Designing a minibinder against eIF3 subunit K

The starting design is a 67-residue, three-helix minibinder set against a largely helical surface of its target, eukaryotic translation initiation factor 3 subunit K from Aculeata. Every structure and effect described here is computed, not measured.

Target sequence: MAEAMRQTVAGMLKGIERYNPDHLATLEKYVEIQSRENAYDLEANLAVLKLYQLNPHRFNMDITCQILLKALTNLPHTDFVLCKCLLSERIMQESPINQIMYLGDILEQCDFQHFWDRVLSMSDLCDRIVGFQDSIRKFVCHVVGITFQTIDKSLLAQLLGGVDDPTLKHWVKKYGWKEESKSIIFIANQDENIKTKNITEKIDFENVAGLMAACL

Starting design: SNYSPAFRRAVAALREVLENPGGDGARRRELYAEARRLVPQITDEEFQELILTLKRINAEVIRRAAQ

The predicted pose of the binder on its target:
Amino acid sequence: MAEAMRQTVAGMLKGIERYNPDHLATLEKYVEIQSRENAYDLEANLAVLKLYQLNPHRFNMDITCQILLKALTNLPHTDFVLCKCLLSERIMQESPINQIMYLGDILEQCDFQHFWDRVLSMSDLCDRIVGFQDSIRKFVCHVVGITFQTIDKSLLAQLLGGVDDPTLKHWVKKYGWKEESKSIIFIANQDENIKTKNITEKIDFENVAGLMAACL
Amino acid sequence: SNYSPAFRRAVAALREVLENPGGDGARRRELYAEARRLVPQITDEEFQELILTLKRINAEVIRRAAQ
């Protein structure tokens, strides 16, 4: 369904048609489909936020929350920063958007333990986003992969959200990391020689910046 | 380029946000507030350019941090 809607919506975003508020119902449906099917289309989502900016009486809190949470699933890219620029200060301070802003803040600081604690109290919002937690785990793994030579197994489990041993092994295997001992994981990437990672994985740039800021 | 003053100021504010990911919360809120005031003043062409400009700035920030 998401692929068919992407094609339909692409026509709606051509030229001046992207500012036609008659498209909002279709664009909002597409946001909901992205949330349920774990799909993502930033251009369409920014068009929705711009239409709300131009037509404040059409603002939809529920759709805006979904757009913001989807933008967080694409960290380290600038998507969330761009979304913030299209929201008014008043909307930024309203519940539940203010809770999502707080999640963004702690993720940008790489405070993952605090993130997992906080997300438990936000299940009404986050459970609507299929794949949300695993998208954040991918972000965690990219950050770990850039920063550590070795990591304590228990620390890695905590950073991934307090995952059990089978789940931890799944993520370790997915990233090609090695269990060196019962308590230590060996990370494949570690130093300036891995700068080729910057060449091959563009999406990791914010991970490095966020982790370095948090470690300071 | 002949981009408007609003565009240039928005880029400057958001560059500082991107360059200081663990920065002071009050300063970050001030910079976002500035950008939110300026973004409605730029043209659609400037907004599309803002998206691309921020992606490039972010890539530069990450590259420096990885050194």
């Amino acid at each position: 369904m998401a692929e068919a809607m992407r094609q339909t919506v692409a026509g709606m975003l051509k030229g001046i048609e992207r500012y036609n508020p008659d498209h909002l119902a279709t664009l909002e449906k597409y946001v909901e489909i992205q949330s349920r099917e774990n799909a993502y289309d930033l251009e369409a989502n920014l068009a929705v936020l711009k239409l709300y900016q131009l037509n404040p009486h059409r603002f939809n809190m529920d759709i805006t929350c979904q757009i913001l949470l989807k933008a967080l699933t694409n960290l380290p890219h600038t998507d969330f920063v761009l979304c913030k620029c299209l929201l008014s200060e008043r909307i930024m301070q309203e519940s539940p958007i203010n809770q999502i802003m707080y999640l963004g803040d702690i993720l940008e600081q790489c405070d993952f333990q605090h993130f997992w604690d906080r997300v438990l109290s936000m299940s009404d919002l986050c459970d609507r986003i299929v794949g949300f937690q695993d998208s954040i785990r991918k972000f965690v793994c990219h950050v770990v992969g850039i920063t550590f030579q070795t990591i304590d197994k228990s620390l890695l489990a905590q950073l991934l959200g307090g995952v059990d041993d089978p789940t931890l092994k799944h993520w370790v295997k997915k990233y090609g990391w090695k269990e060196e001992s019962k308590s230590i994981i060996f990370i494949a990437n570690q130093d300036e020689n891995i700068k080729t990672k910057n060449i091959t994985e563009k999406i990791d740039f914010e991970n490095v910046a966020g982790l370095m800021a948090a470690c300071l | 380029s002949n981009y408007s003053p609003a565009f240039r100021r928005a880029v400057a504010a958001l560059r500082e946000v991107l360059e200081n990911p663990g920065g002071d919360g009050a300063r970050r809120r001030e910079l976002y507030a500035e950008a939110r005031r300026l973004v409605p003043q730029i043209t659609d062409e400037e907004f599309q350019e803002l998206i691309l400009t921020l992606k490039r700035i972010n890539a530069e920030v990450i590259r420096r941090a990885a050194q």

Binder helices 1 and 2 lie over target Thr78, Val81, Lys84 and Cys85. Helix 3 runs from target Tyr19, past Leu46, Leu82 and Leu86, to Pro76. Swaps always refer to the binder and are made on the template, meaning the best design so far.

1. Problem: Does Leu14Thr/Val61Arg/Ile62Arg/Gln67Asp hold the target more firmly than the template does? Leu14 in helix 1 rests on target Cys85, Val61 and Ile62 in helix 3 lack steady partners, and terminal Gln67 grazes target Lys195. Solution: No, the predicted hold is weaker. No reliable placement emerges, and the swaps' effects cannot be separated.

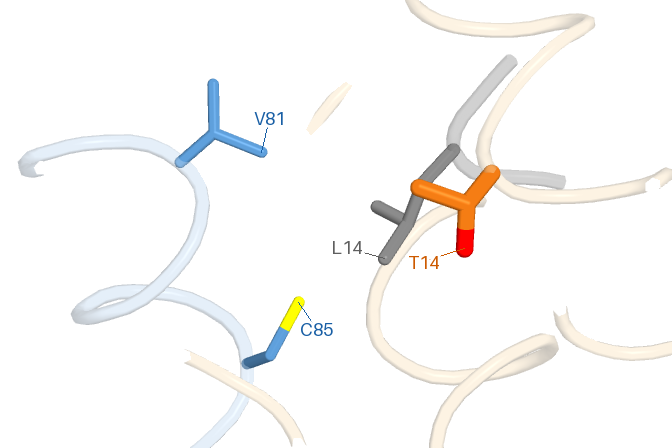
Leu14Thr beside target Val81 and Cys85, with the old side chain gray, the new one orange and target residues blue. Each close-up shows one of several predicted models, with close polar atoms joined by dashes; a bond that most other predictions lack is treated as absent in the text.

2. Problem: Determine whether binding rises after Arg36Lys/Pro40Gln/Ala65Phe. In helix 2, Arg36 lies against target Lys84 and Cys85 and salt-bridges Glu89, while Pro40 brushes target Gln53. Ala65 in helix 3 has no lasting contact. Solution: No, predicted binding falls. The docking is uncertain; lysine may lack arginine's reach, but that swap is not tested alone.

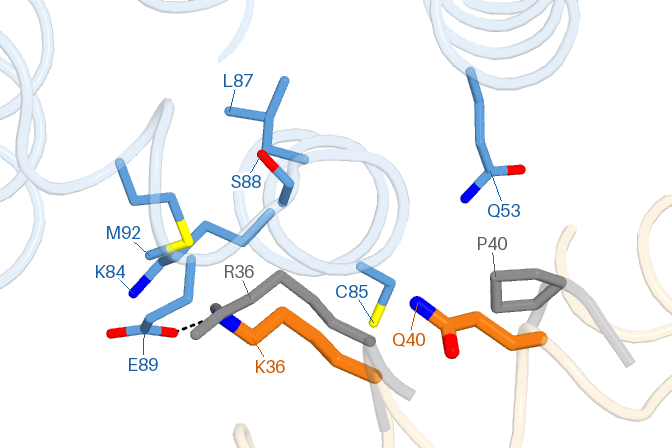
Arg36Lys/Pro40Gln with target Gln53, Lys84, Cys85 and Glu89.

3. Problem: Is Leu14Lys/Asp44Pro/Asn58His/Ala59Leu a better binder than the template? Leu14 meets target Cys85. In helix 3, Asp44 hydrogen-bonds to target Tyr19, Asn58 touches target Thr78 and bonds to the Pro76 backbone, and Ala59 has no regular partner. Solution: No, it is predicted to be poorer. Its position is unresolved, perhaps because several contact residues change together.

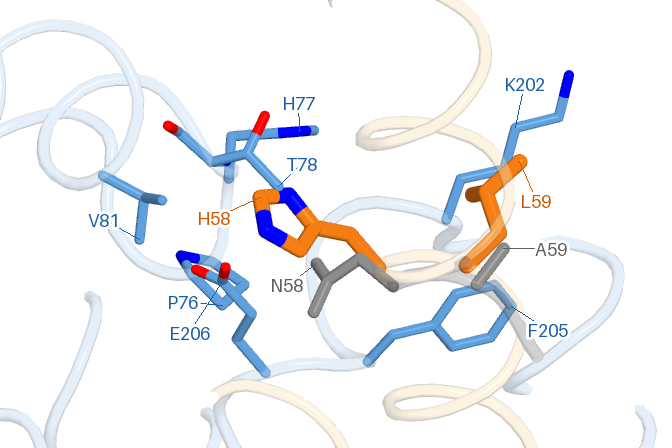
Asn58His/Ala59Leu with target Pro76, His77 and Thr78.

4. Problem: Does Gln48Asp tighten the grip on the target? Gln48, in helix 3, only skims target Arg18. Solution: No, the modelled grip loosens. No dependable contacts are available to explain this; aspartate's short reach or low helix propensity may matter.

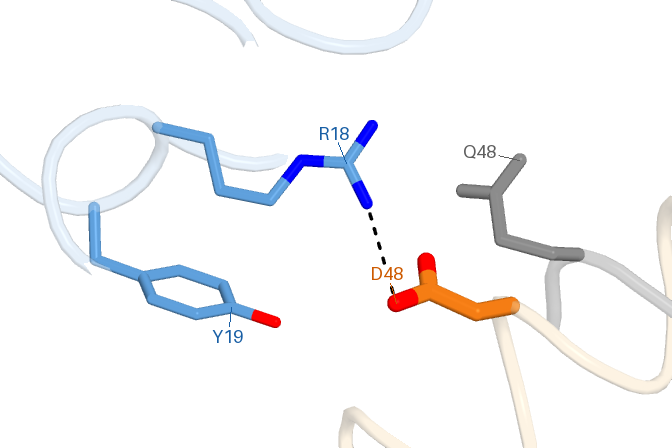
Gln48Asp with target Arg18 and Tyr19.

5. Problem: Determine whether binding rises after Leu14Val, at the helix 1 contact with target Cys85. Solution: No, computed binding falls. The binder finds no clear seat. Valine is still nonpolar, so leucine's length and shape probably matter here.

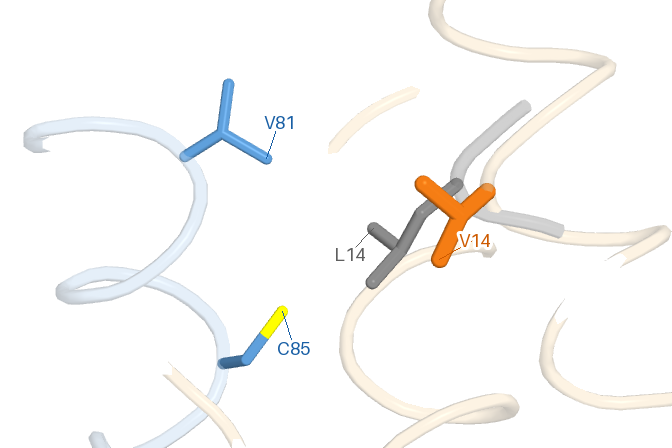
Leu14Val with target Val81 and Cys85.

6. Problem: Is the Leu54Lys version a better binder? Leu54, in helix 3, nestles against target Thr78 and Leu82. Solution: No, it is expected to be poorer. Its placement is unreliable, plausibly because burying a charge against leucine is costly.

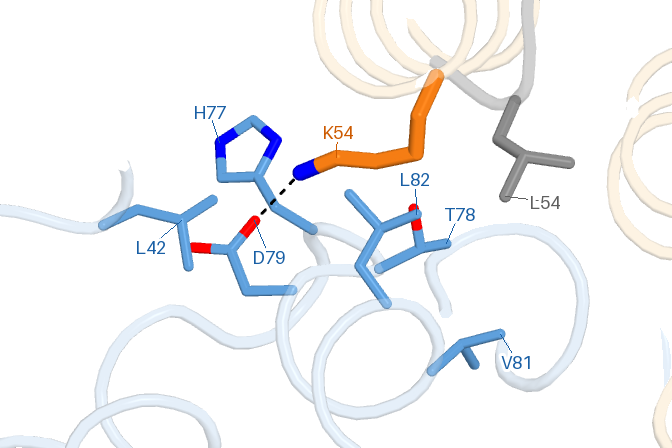
Leu54Lys with target Thr78, Asp79 and Leu82.

7. Problem: Does Tyr32Arg/Asp44Tyr/Phe47Tyr leave the target more firmly bound? Tyr32 in helix 2 covers target Val81 and Lys84, Asp44 bonds to target Tyr19, and Phe47 in helix 3 meets target Leu86. Solution: No, less firmly in the prediction. No definite arrangement appears. Added polarity at nonpolar contacts may contribute, though no single swap can be blamed.

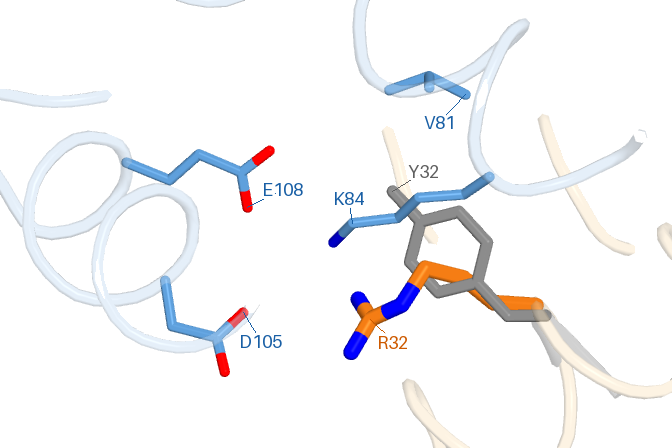
Tyr32Arg with target Val81, Lys84, Asp105 and Glu108.

8. Problem: Determine whether binding rises after Asp44Tyr/Phe47Val/Ile62Met, all in helix 3. Asp44 and Phe47 touch target Tyr19 and Leu86 respectively, while Ile62 has no steady partner. Solution: No, predicted binding falls. The contacts are uncertain, but losing aspartate's hydrogen bond or phenylalanine's bulk could be responsible.

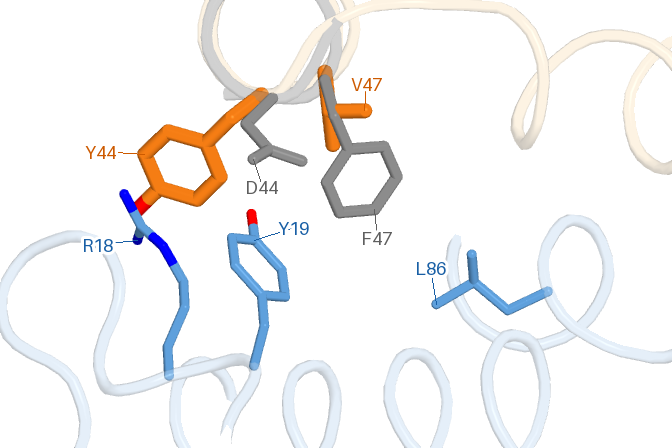
Asp44Tyr/Phe47Val with target Arg18, Tyr19 and Leu86.

9. Problem: Is Glu30Gln/Lys55Arg/Val61Ile/Gln67Asp a better binder than the template, still the starting design? Glu30 in helix 2 and Val61 lack lasting contacts, Lys55 in helix 3 brushes target Thr78, and Gln67 grazes target Lys195. Solution: Yes, it is predicted to be better and becomes the template. Arg55 salt-bridges target Asp79 and Ile61 meets target Ala214, while Gln30 and Asp67 have no steady partners. The binder shifts, bringing Phe47 onto target Leu46 and Leu50 onto target Leu82. Charge pairing and added packing may share the credit.

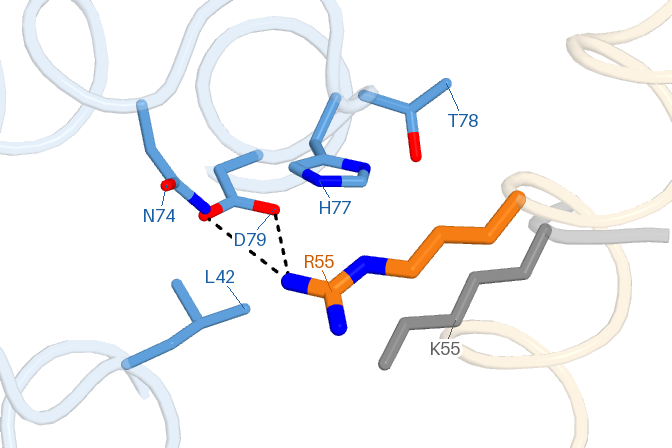
Lys55Arg with target His77, Thr78 and Asp79.

10. Problem: Does Asn58Arg give a firmer hold? Asn58 now hydrogen-bonds to the target backbone at Pro76, Cys215 and Leu216, and leans on Thr78 and Leu216. Solution: Yes, the predicted hold is far firmer, and this becomes the template. Arg58 keeps the target Pro76 bond and Thr78 contact and salt-bridges target Glu108, which binder Arg28 releases. Elsewhere, Asp44 pairs with target Lys50, Phe47 reaches target Leu82, and Arg55 gains a backbone hydrogen bond with target Thr78. Arginine's length and charge probably let it serve both backbone and acid.

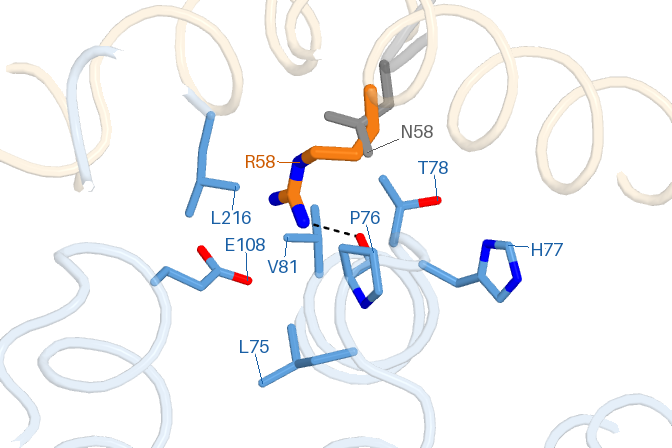
Asn58Arg with target Pro76, Thr78, Glu108 and Leu216.

11. Problem: Determine whether binding rises after Arg27Ile. Arg27, in helix 2, makes no consistent target contact. Solution: No, computed binding falls sharply. Ile27 makes none either, yet the binder docks differently. Direct contacts do not explain the loss.

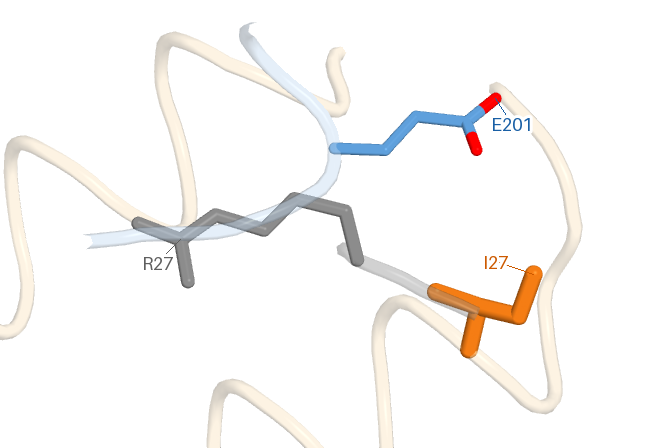
Arg27Ile with target Glu201.

12. Problem: Is Ala10Leu/Gln30Glu/Leu52Pro/Arg58Pro a better binder? Ala10, Gln30 and Leu52, in helices 1, 2 and 3, lack steady partners; Arg58 engages target Pro76, Thr78 and Glu108. Solution: No, it is predicted to be poorer. None of the new residues engages the target. The binder shifts, gaining contacts with target Glu89 and Glu108 but losing others with Lys84, Cys215 and Leu216. Losing arginine may hurt, and the prolines may distort helix 3.

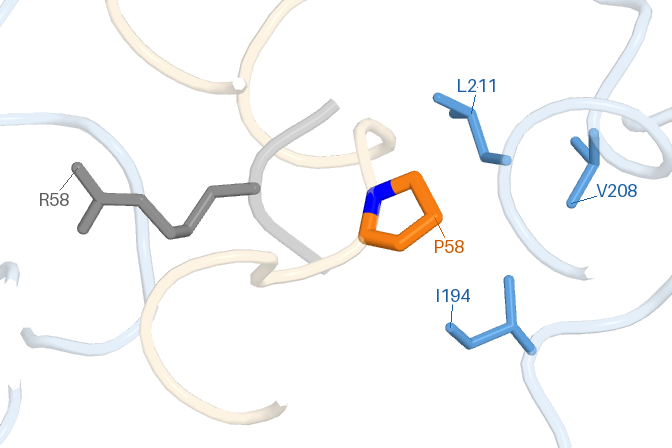
Arg58Pro with target Ile194, Val208 and Leu211.

13. Problem: Does Ala13Val/Pro40Ala/Gln48Glu bind the target more firmly? Ala13 in helix 1 and Pro40 in helix 2 have no regular contacts, and Gln48 now skims target Glu43. Solution: Yes, more firmly as modelled, making this the template. Glu48 salt-bridges target Arg18 despite the like charge of nearby Glu43, while Val13 and Ala40 stay unengaged. Binder Pro21 and Arg28 pick up target Glu108, and Arg55 loses its backbone bond. Glutamate may reach where aspartate in design 4 cannot, although its effect is not isolated.

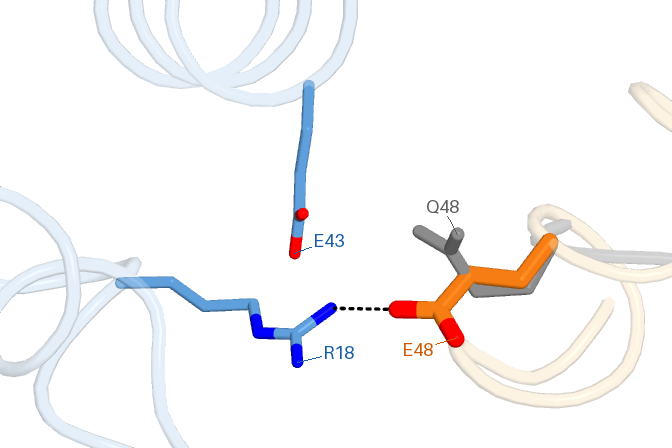
Gln48Glu with target Arg18 and Glu43.

14. Problem: Determine whether binding rises after Tyr32Trp/Phe47Asp/Ile62Val/Asp67Leu. Tyr32 covers target Val81, Lys84 and Cys85; Phe47 sits among target Leu46, Lys50, Leu82 and Leu86; Ile62 meets target Pro76 and Leu216; and Asp67 grazes target Lys195. Solution: No, predicted binding falls steeply. No trustworthy placement remains. A charge among the leucines is a likely cause, though the other swaps may contribute.

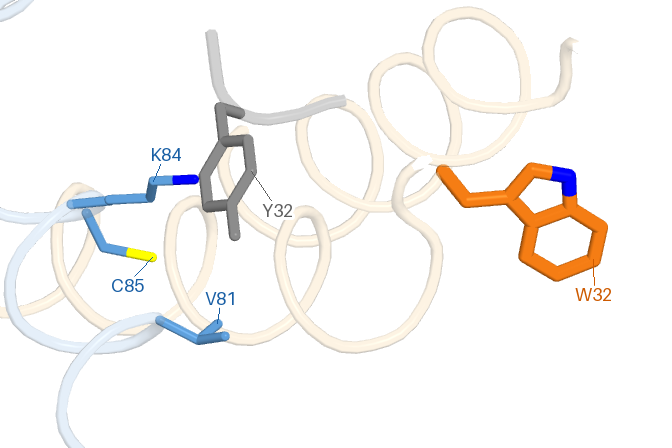
Tyr32Trp with target Val81, Lys84 and Cys85.

15. Problem: Is the Asp67Gly version a better binder? Terminal Asp67 lightly touches target Lys195. Solution: No, the two are predicted to be on par, so the template stays. Gly67 only brushes target Ile194 and Lys195, suggesting that this position contributes little.

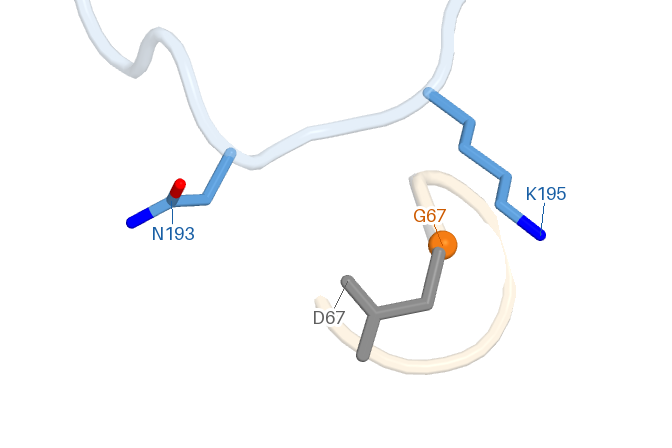
Asp67Gly with target Asn193 and Lys195.

Design 13 is the best overall. It carries forward the swaps of designs 9 and 10 and is predicted to bind far better than the start, with a confidently modelled interface.

Final design: SNYSPAFRRAVAVLREVLENPGGDGARRRQLYAEARRLVAQITDEEFEELILTLRRIRAEIIRRAAD

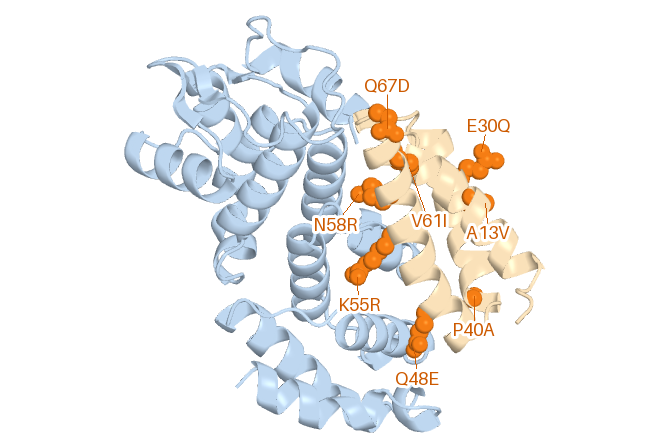
The final complex, with the target pale blue, the binder pale orange and side chains that differ from the start as orange spheres.

The predictions favor a nonpolar center. Binder Phe47, Leu50, Ile51 and Leu54 cover the target's leucine patch around Leu82, while binder Leu14, Leu18 and Tyr32 cover target Thr78, Val81 and Cys85. Binder Ile61, Ile62 and Ala65 extend this packing to the target's C-terminal residues.

Around that center they favor complementary charges: arginines at binder positions 55 and, especially, 58 for target Asp79 and Glu108, and binder Asp44 and Glu48 for the target's Arg18 and Lys50 region. Binder Arg36 adds hydrogen bonds to the target backbone.

They disfavor shortening Leu14, putting lysine at 54 or aspartate at 48, and replacing Arg27 with isoleucine despite its lack of contacts. Charge at 47 and prolines in helix 3 also look worth avoiding, though that evidence comes only from combined swaps.